# Designing a minibinder against YebG, mutation by mutation

A protein surface that mixes charged, polar and oily groups poses an awkward chemical problem. A binder gains by covering the oily parts, but it must compensate every polar group that it strips of water. The site considered here, made of strands, helices and loops, is such a surface. It belongs to YebG, an uncharacterized protein from Escherichia coli O6:H1.

Target sequence: MAVEVKYVVIREGEEKMSFTSKKEADAYDKMLDTADLLDTWLTNSPVQMEDEQREALSLWLAEQKDVLSTILKTGKLPSPQVVGAESEEEDASHAA

Starting minibinder, 88 residues: SVRKIKEVTIDGKKYFAFVEEKENKIIIRIVDENGKELIFMNKKSPGIKYESASYDFSEDGKPLIRLRLTNRTLLFLFEDGSVSFLFQ

In silico complex, binder last:
């Protein structure tokens, strides 16, 4: 068998993710760092959350950062995943 | 227990996705037909379970595997024999 290279993202001694690409591993590692920052920041929220809930929300927000950024920058939700090719000009589904 | 949840053929090569559910975590692996592990993911969350998998395509036509878990969707994109994880 050939020599294979994996890039492993580790937190608290536990493997979280591995990839064959360093770039992908670095991106995942950065996402986890962002999640840690969000977790800390959310302790300032007036909404009561148990630690486990806050951590799960923080991770999800970090994973969804591009969606979140779009909402914050544009004041709009990103396009729904309308792959039916009708999302462009009009929504007269069949111009009936 | 470990289950094969999806098998896809991309450009004549086969890839397999496996899931292993544990009490508070789920382990996901994607391997190629030669047994090479392209993705390993250890996702912890209370009550997390595998729900479904589908084969789909990105907006620019690249193949992907979509995994639905409890309260989450994960996307694994195939490109030139490699797999990347797309942050939703």
């Amino acid at each position: 068998m050939a020599v294979e290279v994996k890039y492993v993202v580790i937190r608290e001694g536990e493997e979280k993710m591995s990839f064959t690409s360093k770039k992908e591993a670095d991106a995942y590692d950065k996402m986890l760092d962002t999640a840690d920052l969000l977790d800390t920041w959310l302790t300032n929220s007036p909404v009561q959350m148990e630690d486990e809930q806050r951590e799960a929300l923080s991770l999800w927000l970090a994973e969804q950062k591009d969606v979140l950024s779009t909402i914050l920058k544009t004041g709009k939700l990103p396009s729904p995943q309308v792959v039916g090719a009708e999302s462009e000009e009009e929504d007269a589904s069949h111009a009936a | 227990s470990v289950r094969k949840i999806k098998e896809v053929t991309i450009d004549g090569k086969k890839y397999f996705a496996f899931v292993e559910e544990k009490e508070n975590k789920i382990i996901i692996r994607i391997v190629d037909e030669n047994g090479k592990e392209l993705i390993f993911m250890n996702k912890k969350s209370p009550g997390i379970k595998y729900e479904s998998a589908s084969y789909d395509f990105s907006e620019d036509g690249k193949p992907l595997i979509r995994l639905r878990l409890t309260n989450r969707t994960l996307l694994f994109l195939f490109e030139d024999g490699s797999v990347s994880f797309l942050f939703q």

Nothing here has been measured at the bench: all structures and effects on binding are computed predictions. The starting design has no reliably predicted position on the target. Mutations are always in the binder, and each mutant is built on the running best and compared with it.

## S82H

With S82H, predicted binding improves over the starting design. The binder now takes a defined position, in which His82, on its eighth strand, hydrogen-bonds to target Thr20 and rests against Thr20 and Ser21. Histidine reaches farther than serine and combines a flat ring with polar nitrogens, which plausibly suits this hydroxyl-bearing target loop. S82H is carried forward.

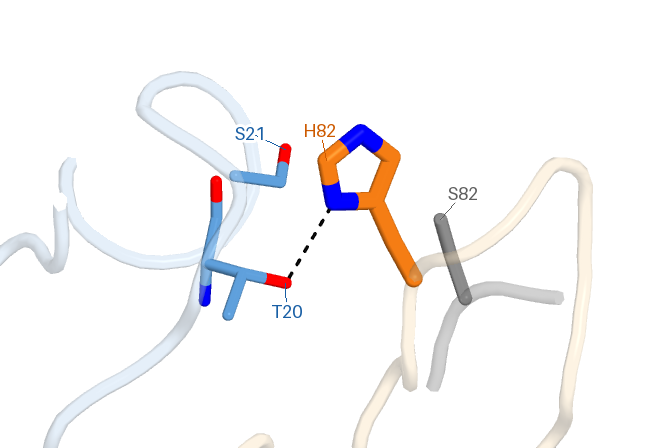
S82H beside target Thr20 and Ser21, with the old side chain in gray, the new one in orange and target residues in blue. Here and below, any dashes link polar atoms that lie close in one sampled model; the text goes by what most predictions agree on, which may be fewer bonds.

## L75R

The computed verdict on L75R is essentially no change in binding. Leu75, on binder strand 7, only grazes target Val83, and arginine finds no lasting partner, so there seems little to lose here. Contacts appear elsewhere, including binder Phe40 against target Met17, but the mutation is not kept.

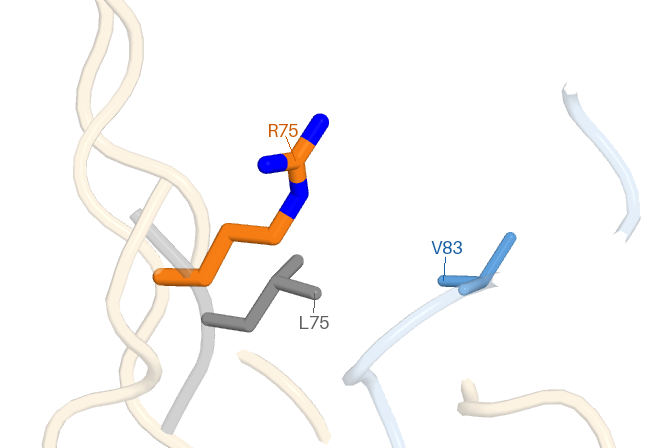
L75R with target Val83.

## R72I and Q88S

For R72I with Q88S, predicted affinity worsens. Arg72, on binder strand 7, had formed a salt bridge with target Glu63, while the binder's terminal Gln88 only brushed target Gln64. The mutant cannot be placed with confidence. Losing the charge pair is the likelier cause, although neither mutation is tested alone. Both are discarded.

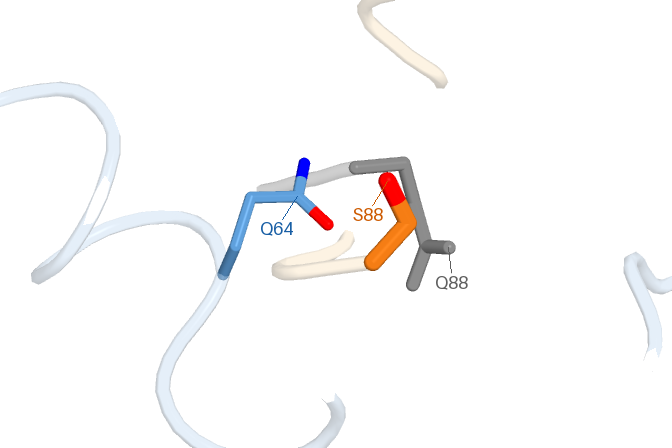
Q88S near target Gln64, with the old binder laid onto the new pose.

## R72K and H82L

One would expect the R72K, H82L mutant to bind far more weakly than the running best. No dependable pose emerges. Lysine preserves the charge facing target Glu63 but shortens its reach, and leucine cannot reproduce histidine's hydrogen bond to target Thr20. Either change could be responsible, and neither is kept.

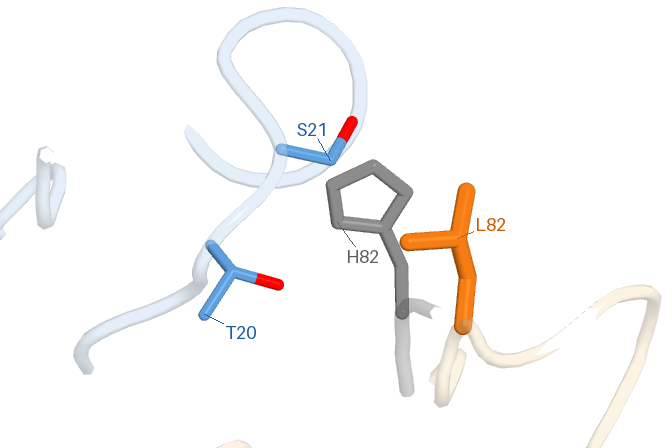
H82L with target Thr20 and Ser21.

## F16Y and E37I

With F16Y and E37I, modelled binding deteriorates sharply. Phe16, on binder strand 2, had no persistent target contact, whereas the binder's loop residue Glu37 paired with target Lys6. Isoleucine removes that salt bridge along with a possible repulsion from target Glu15. The binder loses its defined position, perhaps because the attraction matters more, and the pair is dropped.

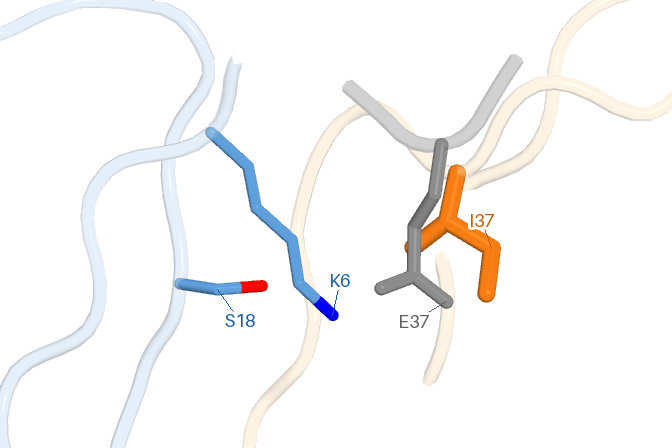
E37I with target Lys6 and Ser18.

## K43Q and L74F

The prediction for K43Q with L74F is a loss of binding. On binder strand 4, Gln43 trades lysine's salt bridge with target Glu63 for a hydrogen bond to target Tyr28. Binder Phe74 just reaches Glu63, and binder His82 and Ser84 lose some packing. A neutral amide may be a poor substitute near an acidic helix. The running best stands.

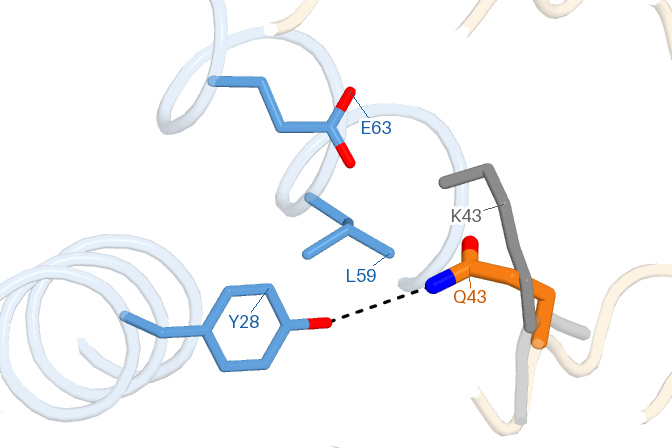
K43Q among target Tyr28, Leu59 and Glu63.

## H82G and S84K

H82G with S84K leaves predicted affinity much worse. These neighbors on binder strand 8 had hydrogen-bonded to target Thr20 and Glu24, respectively, and the mutant has no convincing placement. Lysine might seem a natural partner for Glu24, but glycine removes the histidine ring and tends to destabilize strands. Their effects cannot be separated, and both are set aside.

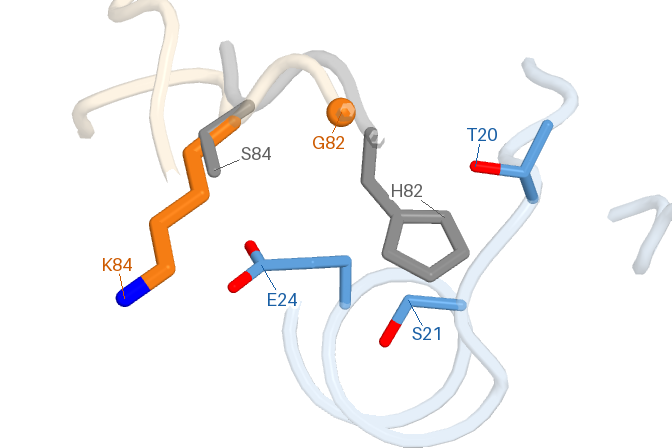
H82G and S84K with target Thr20, Ser21 and Glu24.

## D56N and L77Y

The D56N, L77Y mutant is expected to bind more weakly than the running best. The new side chains, on binder strands 5 and 7, only skim the target's tail at Glu86 and Ala85. Elsewhere, despite some new contacts, binder Arg72 loses target Glu63, and binder Phe87 leaves target Tyr28 and Met31. The cost may therefore be indirect. Neither mutation is retained.

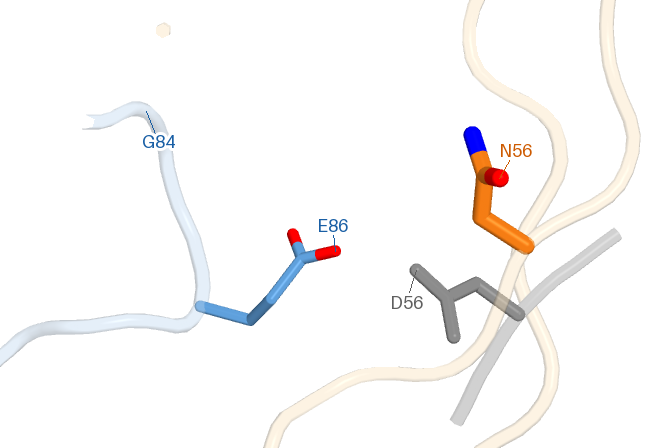
D56N with target Gly84 and Glu86.

## K36R and K43R

With K36R and K43R, computed binding improves over the running best. In a binder loop, Lys36 simply lay against target Glu4. Arg36 adds a salt bridge to that residue, a hydrogen bond to the backbone of target Val5 and contact with target Thr20. Binder Arg43 preserves the bridge to target Glu63.

Arginine's broad guanidinium group can engage several partners at once. The contacts thus point to position 36, though the pairing prevents firm credit. Both mutations join S82H.

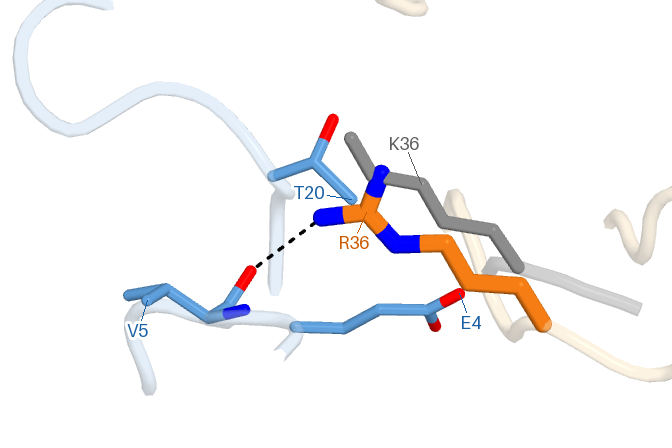
K36R with target Glu4, Val5 and Thr20.

## L38V, F40T, S58L and F85V

The predicted result of L38V, F40T, S58L and F85V is no real change in binding. On binder strand 4, Val38 settles against target Thr20, while Thr40 gives up target Glu15 but supplements its backbone pairing to target Ser18 with a side-chain hydrogen bond. Binder Leu58 hardly reaches target Gln81, and binder Val85 surrenders most of phenylalanine's contact with target Met17, Phe19 and Tyr28. Gains and losses may cancel, and the set is not adopted.

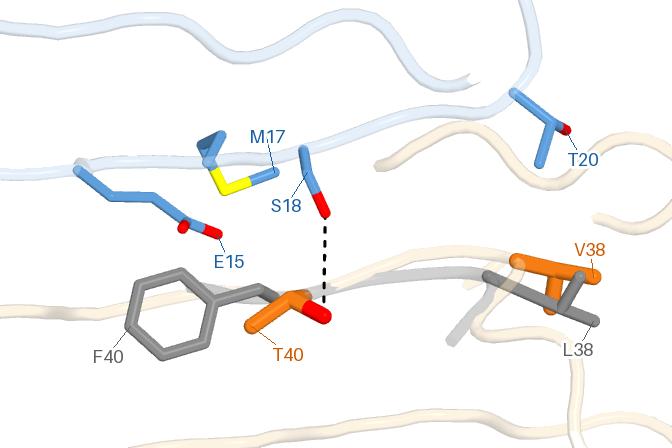
F40T and L38V with target Glu15, Met17, Ser18 and Thr20.

## M41L and F85M

For M41L with F85M, modelled affinity is about maintained. Binder Leu41 covers target Met17 as methionine did, and binder Met85 keeps target Met17 and Tyr28 while losing Phe19. This oily patch apparently accepts more than one nonpolar shape. The running best is unchanged.

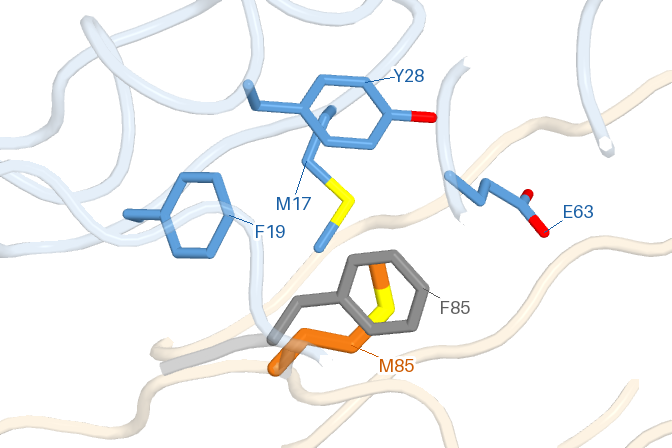
F85M with target Met17, Phe19, Tyr28 and Glu63.

## E37I, F40E, H82N and F85L

One would expect E37I, F40E, H82N and F85L together to weaken binding greatly. Binder Ile37 forfeits the bridge to target Lys6, and binder Glu40 puts a negative charge beside target Glu15. Binder Asn82 leaves target Thr20 and Ser21 for the backbone of Ser93, while binder Leu85 retains only target Tyr28. With so many plausible costs, none can be singled out. All are discarded.

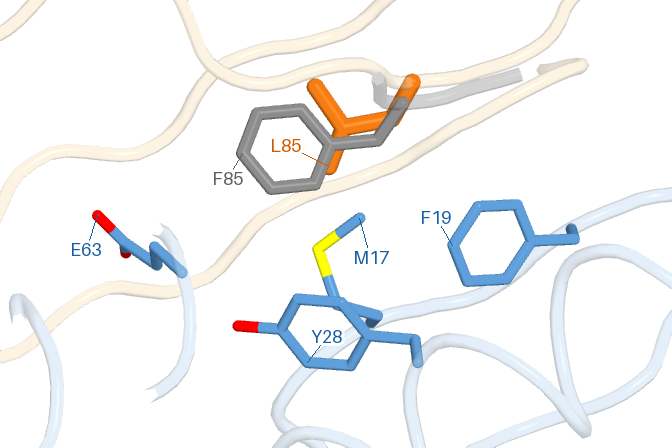
F85L with target Met17, Phe19, Tyr28 and Glu63.

## F40V and L75W

With F40V and L75W, predicted binding falls far below the running best. Binder Val40 keeps the backbone pairing with target Ser18 but no longer covers Glu15, and binder Trp75 meets target Val82. Binder Lys25 and Asn42 both lose target Glu14. Those losses also occur in the roughly neutral mutant containing F40T, so the contacts do not explain so large a drop. The pair is rejected.

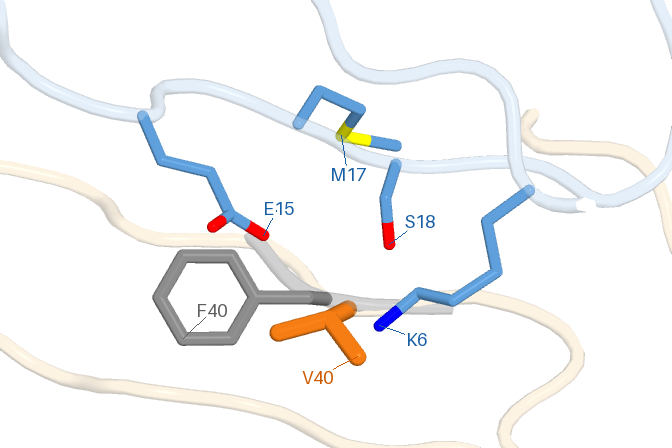
F40V with target Lys6, Glu15, Met17 and Ser18.

## K6A, R43Y, E59K and L86A

The computed verdict on K6A, R43Y, E59K and L86A is a large loss of binding. Binder positions 6 and 86 have no lasting target contact before or after. The binder's Lys59 moves from target Val82 to Gly84, Ala85 and Glu86, forming a salt bridge with the last. Meanwhile, binder Tyr43 leans on target Leu59 in place of the Glu63 bridge, and binder Lys44 loses target Glu55. Contacts with the tail may be poor compensation for charge pairs on the helix. None of these mutations is kept.

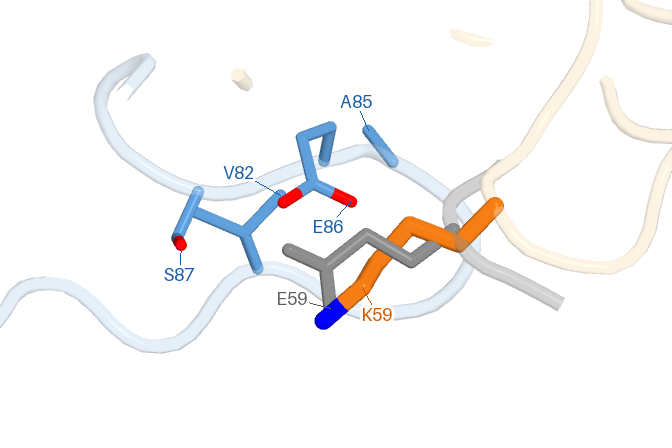
E59K with target Val82, Ala85, Glu86 and Ser87.

## R36H and R66W

For R36H with R66W, predicted affinity probably worsens. Binder His36 still touches target Glu4 but lacks arginine's salt bridge and its contacts with target Val5 and Thr20, as might be expected of a shorter, mostly neutral side chain. Position 66, on binder strand 6, has no stable target partner in either form. The running best stays.

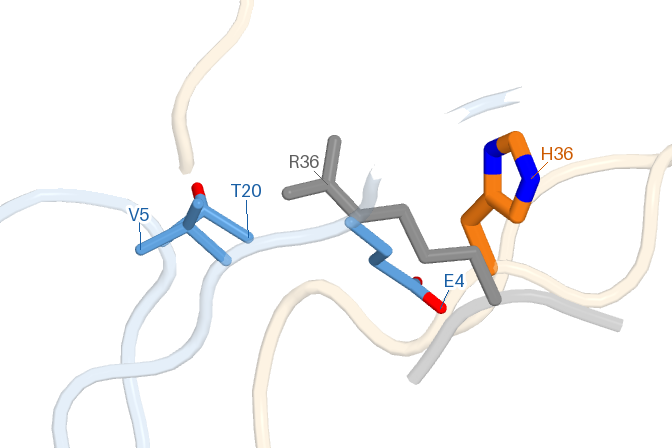
R36H with target Glu4, Val5 and Thr20.

## K25R, V31T, F40M and E59D

The K25R, V31T, F40M, E59D mutant is expected to bind more tightly than the running best. Binder Met40 retains target Glu15 and the backbone pairing with Ser18, adding contact with target Met17 and further hydrogen bonding to Ser18. A flexible, unbranched side chain may fit along this strand more easily than a ring.

Binder Arg25 preserves the bridge to target Glu14, though near the like-charged Lys16. Binder Thr31 makes no regular contact, and binder Asp59 stays against target Val82. Met40 is a plausible but unproven source of the gain, and the whole set is carried forward.

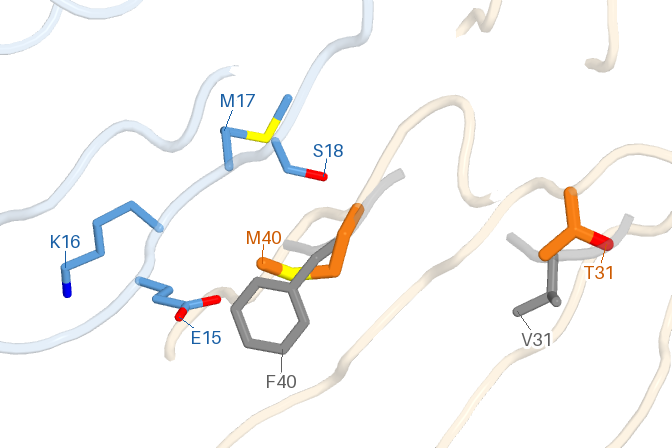
F40M and V31T with target Glu15, Lys16, Met17 and Ser18.

## K14R and F85P

With K14R and F85P, modelled binding improves over the running best. Binder position 14 stays out of steady contact. The pose shifts, and Pro85, on binder strand 8, sits against target Met17 and Phe19, where phenylalanine had most recently met Met17 and Tyr28. Proline often disrupts strands, but its compact nonpolar ring may suit the shifted fit. A contribution from K14R cannot be excluded, and both are kept.

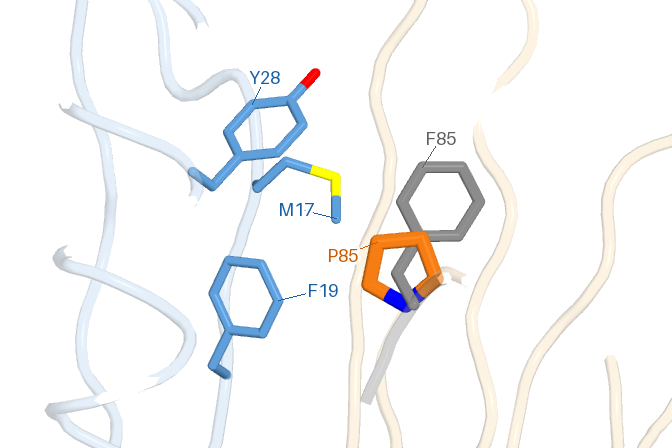
F85P with target Met17, Phe19 and Tyr28.

## R36K and F87R

The prediction for R36K with F87R is a loss of binding. Binder Lys36 reverts to merely touching target Glu4, without arginine's polar network. Near the binder's end, Arg87 lies against target Gln64, abandoning phenylalanine's contacts with target Tyr28 and Glu63. Both changes plausibly cost something, and neither is retained.

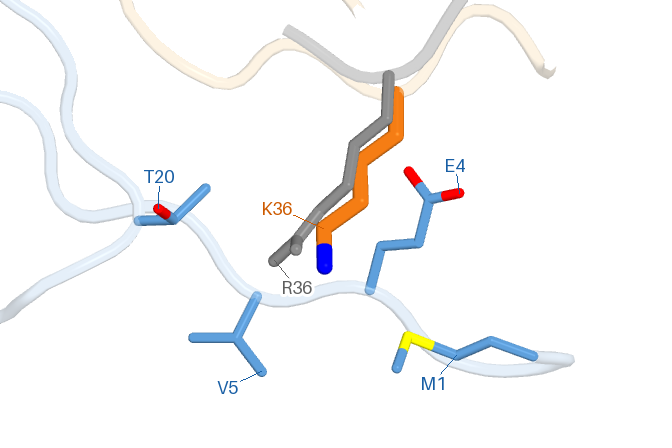
R36K with target Met1, Glu4, Val5 and Thr20.

## I39T and V83L

I39T with V83L makes predicted affinity much worse. Ile39, on binder strand 4, had covered target Met17 and Phe19, whereas threonine hydrogen-bonds to the backbone of target Ser18. Binder position 83 makes only glancing contacts either way. The pose shifts, and binder Arg36 loses target Val5 and Thr20. The new hydrogen bond seems not to repay the lost hydrophobic contact, though the bulkier leucine may contribute. Both are discarded.

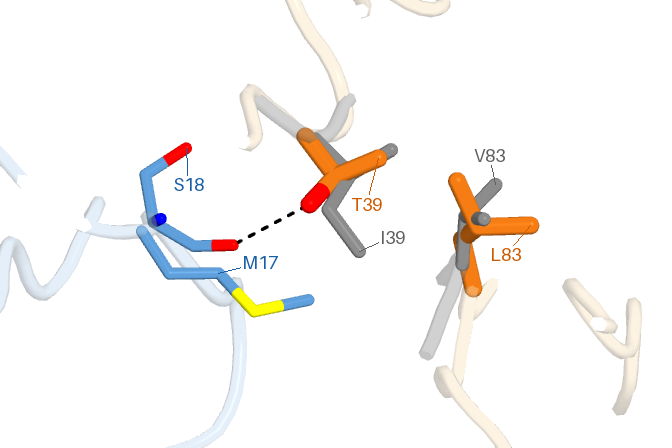
I39T and V83L near target Met17 and Ser18, with the old binder laid onto the new pose.

## The overall best design

The best design is the mutant that adds K14R and F85P to S82H, K36R, K43R, K25R, V31T, F40M and E59D. It is predicted to bind far better than the start, with a confidently modelled interface.

Final sequence: SVRKIKEVTIDGKRYFAFVEEKENRIIIRITDENGRELIMMNRKSPGIKYESASYDFSDDGKPLIRLRLTNRTLLFLFEDGHVSPLFQ

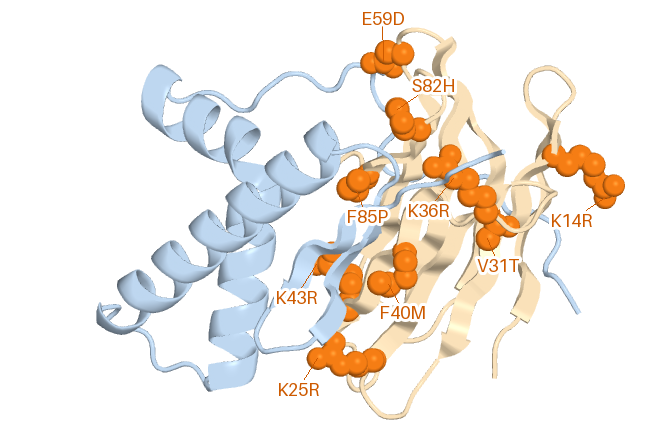
The final complex, with the target in pale blue, the binder in pale orange and side chains that differ from the start as orange spheres.

## What YebG wants from a binder

The predictions favor a paired strand backed by nonpolar side chains. Binder Met40 and Asn42 pair backbone to backbone with target Ser18 and Lys16, while binder Ile39, Met41 and Pro85 cover the patch formed by target Met17 and Phe19. Binder position 85 tolerates several nonpolar shapes, and position 39 appears best kept hydrophobic.

Around that center, they favor complementary charges. Binder Arg25 meets target Glu14, Arg36 meets target Glu4, Lys44 meets target Glu55, and Arg43 and Arg72 share target Glu63. The binder's acidic Glu37 answers target Lys6. Histidine at binder position 82, against target Thr20 and Ser21, is the only gain isolated by a single mutation, and binder Phe87 supplies an aromatic neighbor for target Tyr28.

The warnings are less certain because they come from combined mutations. The predictions disfavor removing the charges facing target Glu63 or Lys6, placing an acid at binder position 40, replacing binder Arg36 or His82, and trading contacts on the target's strands and helices for contacts with its tail.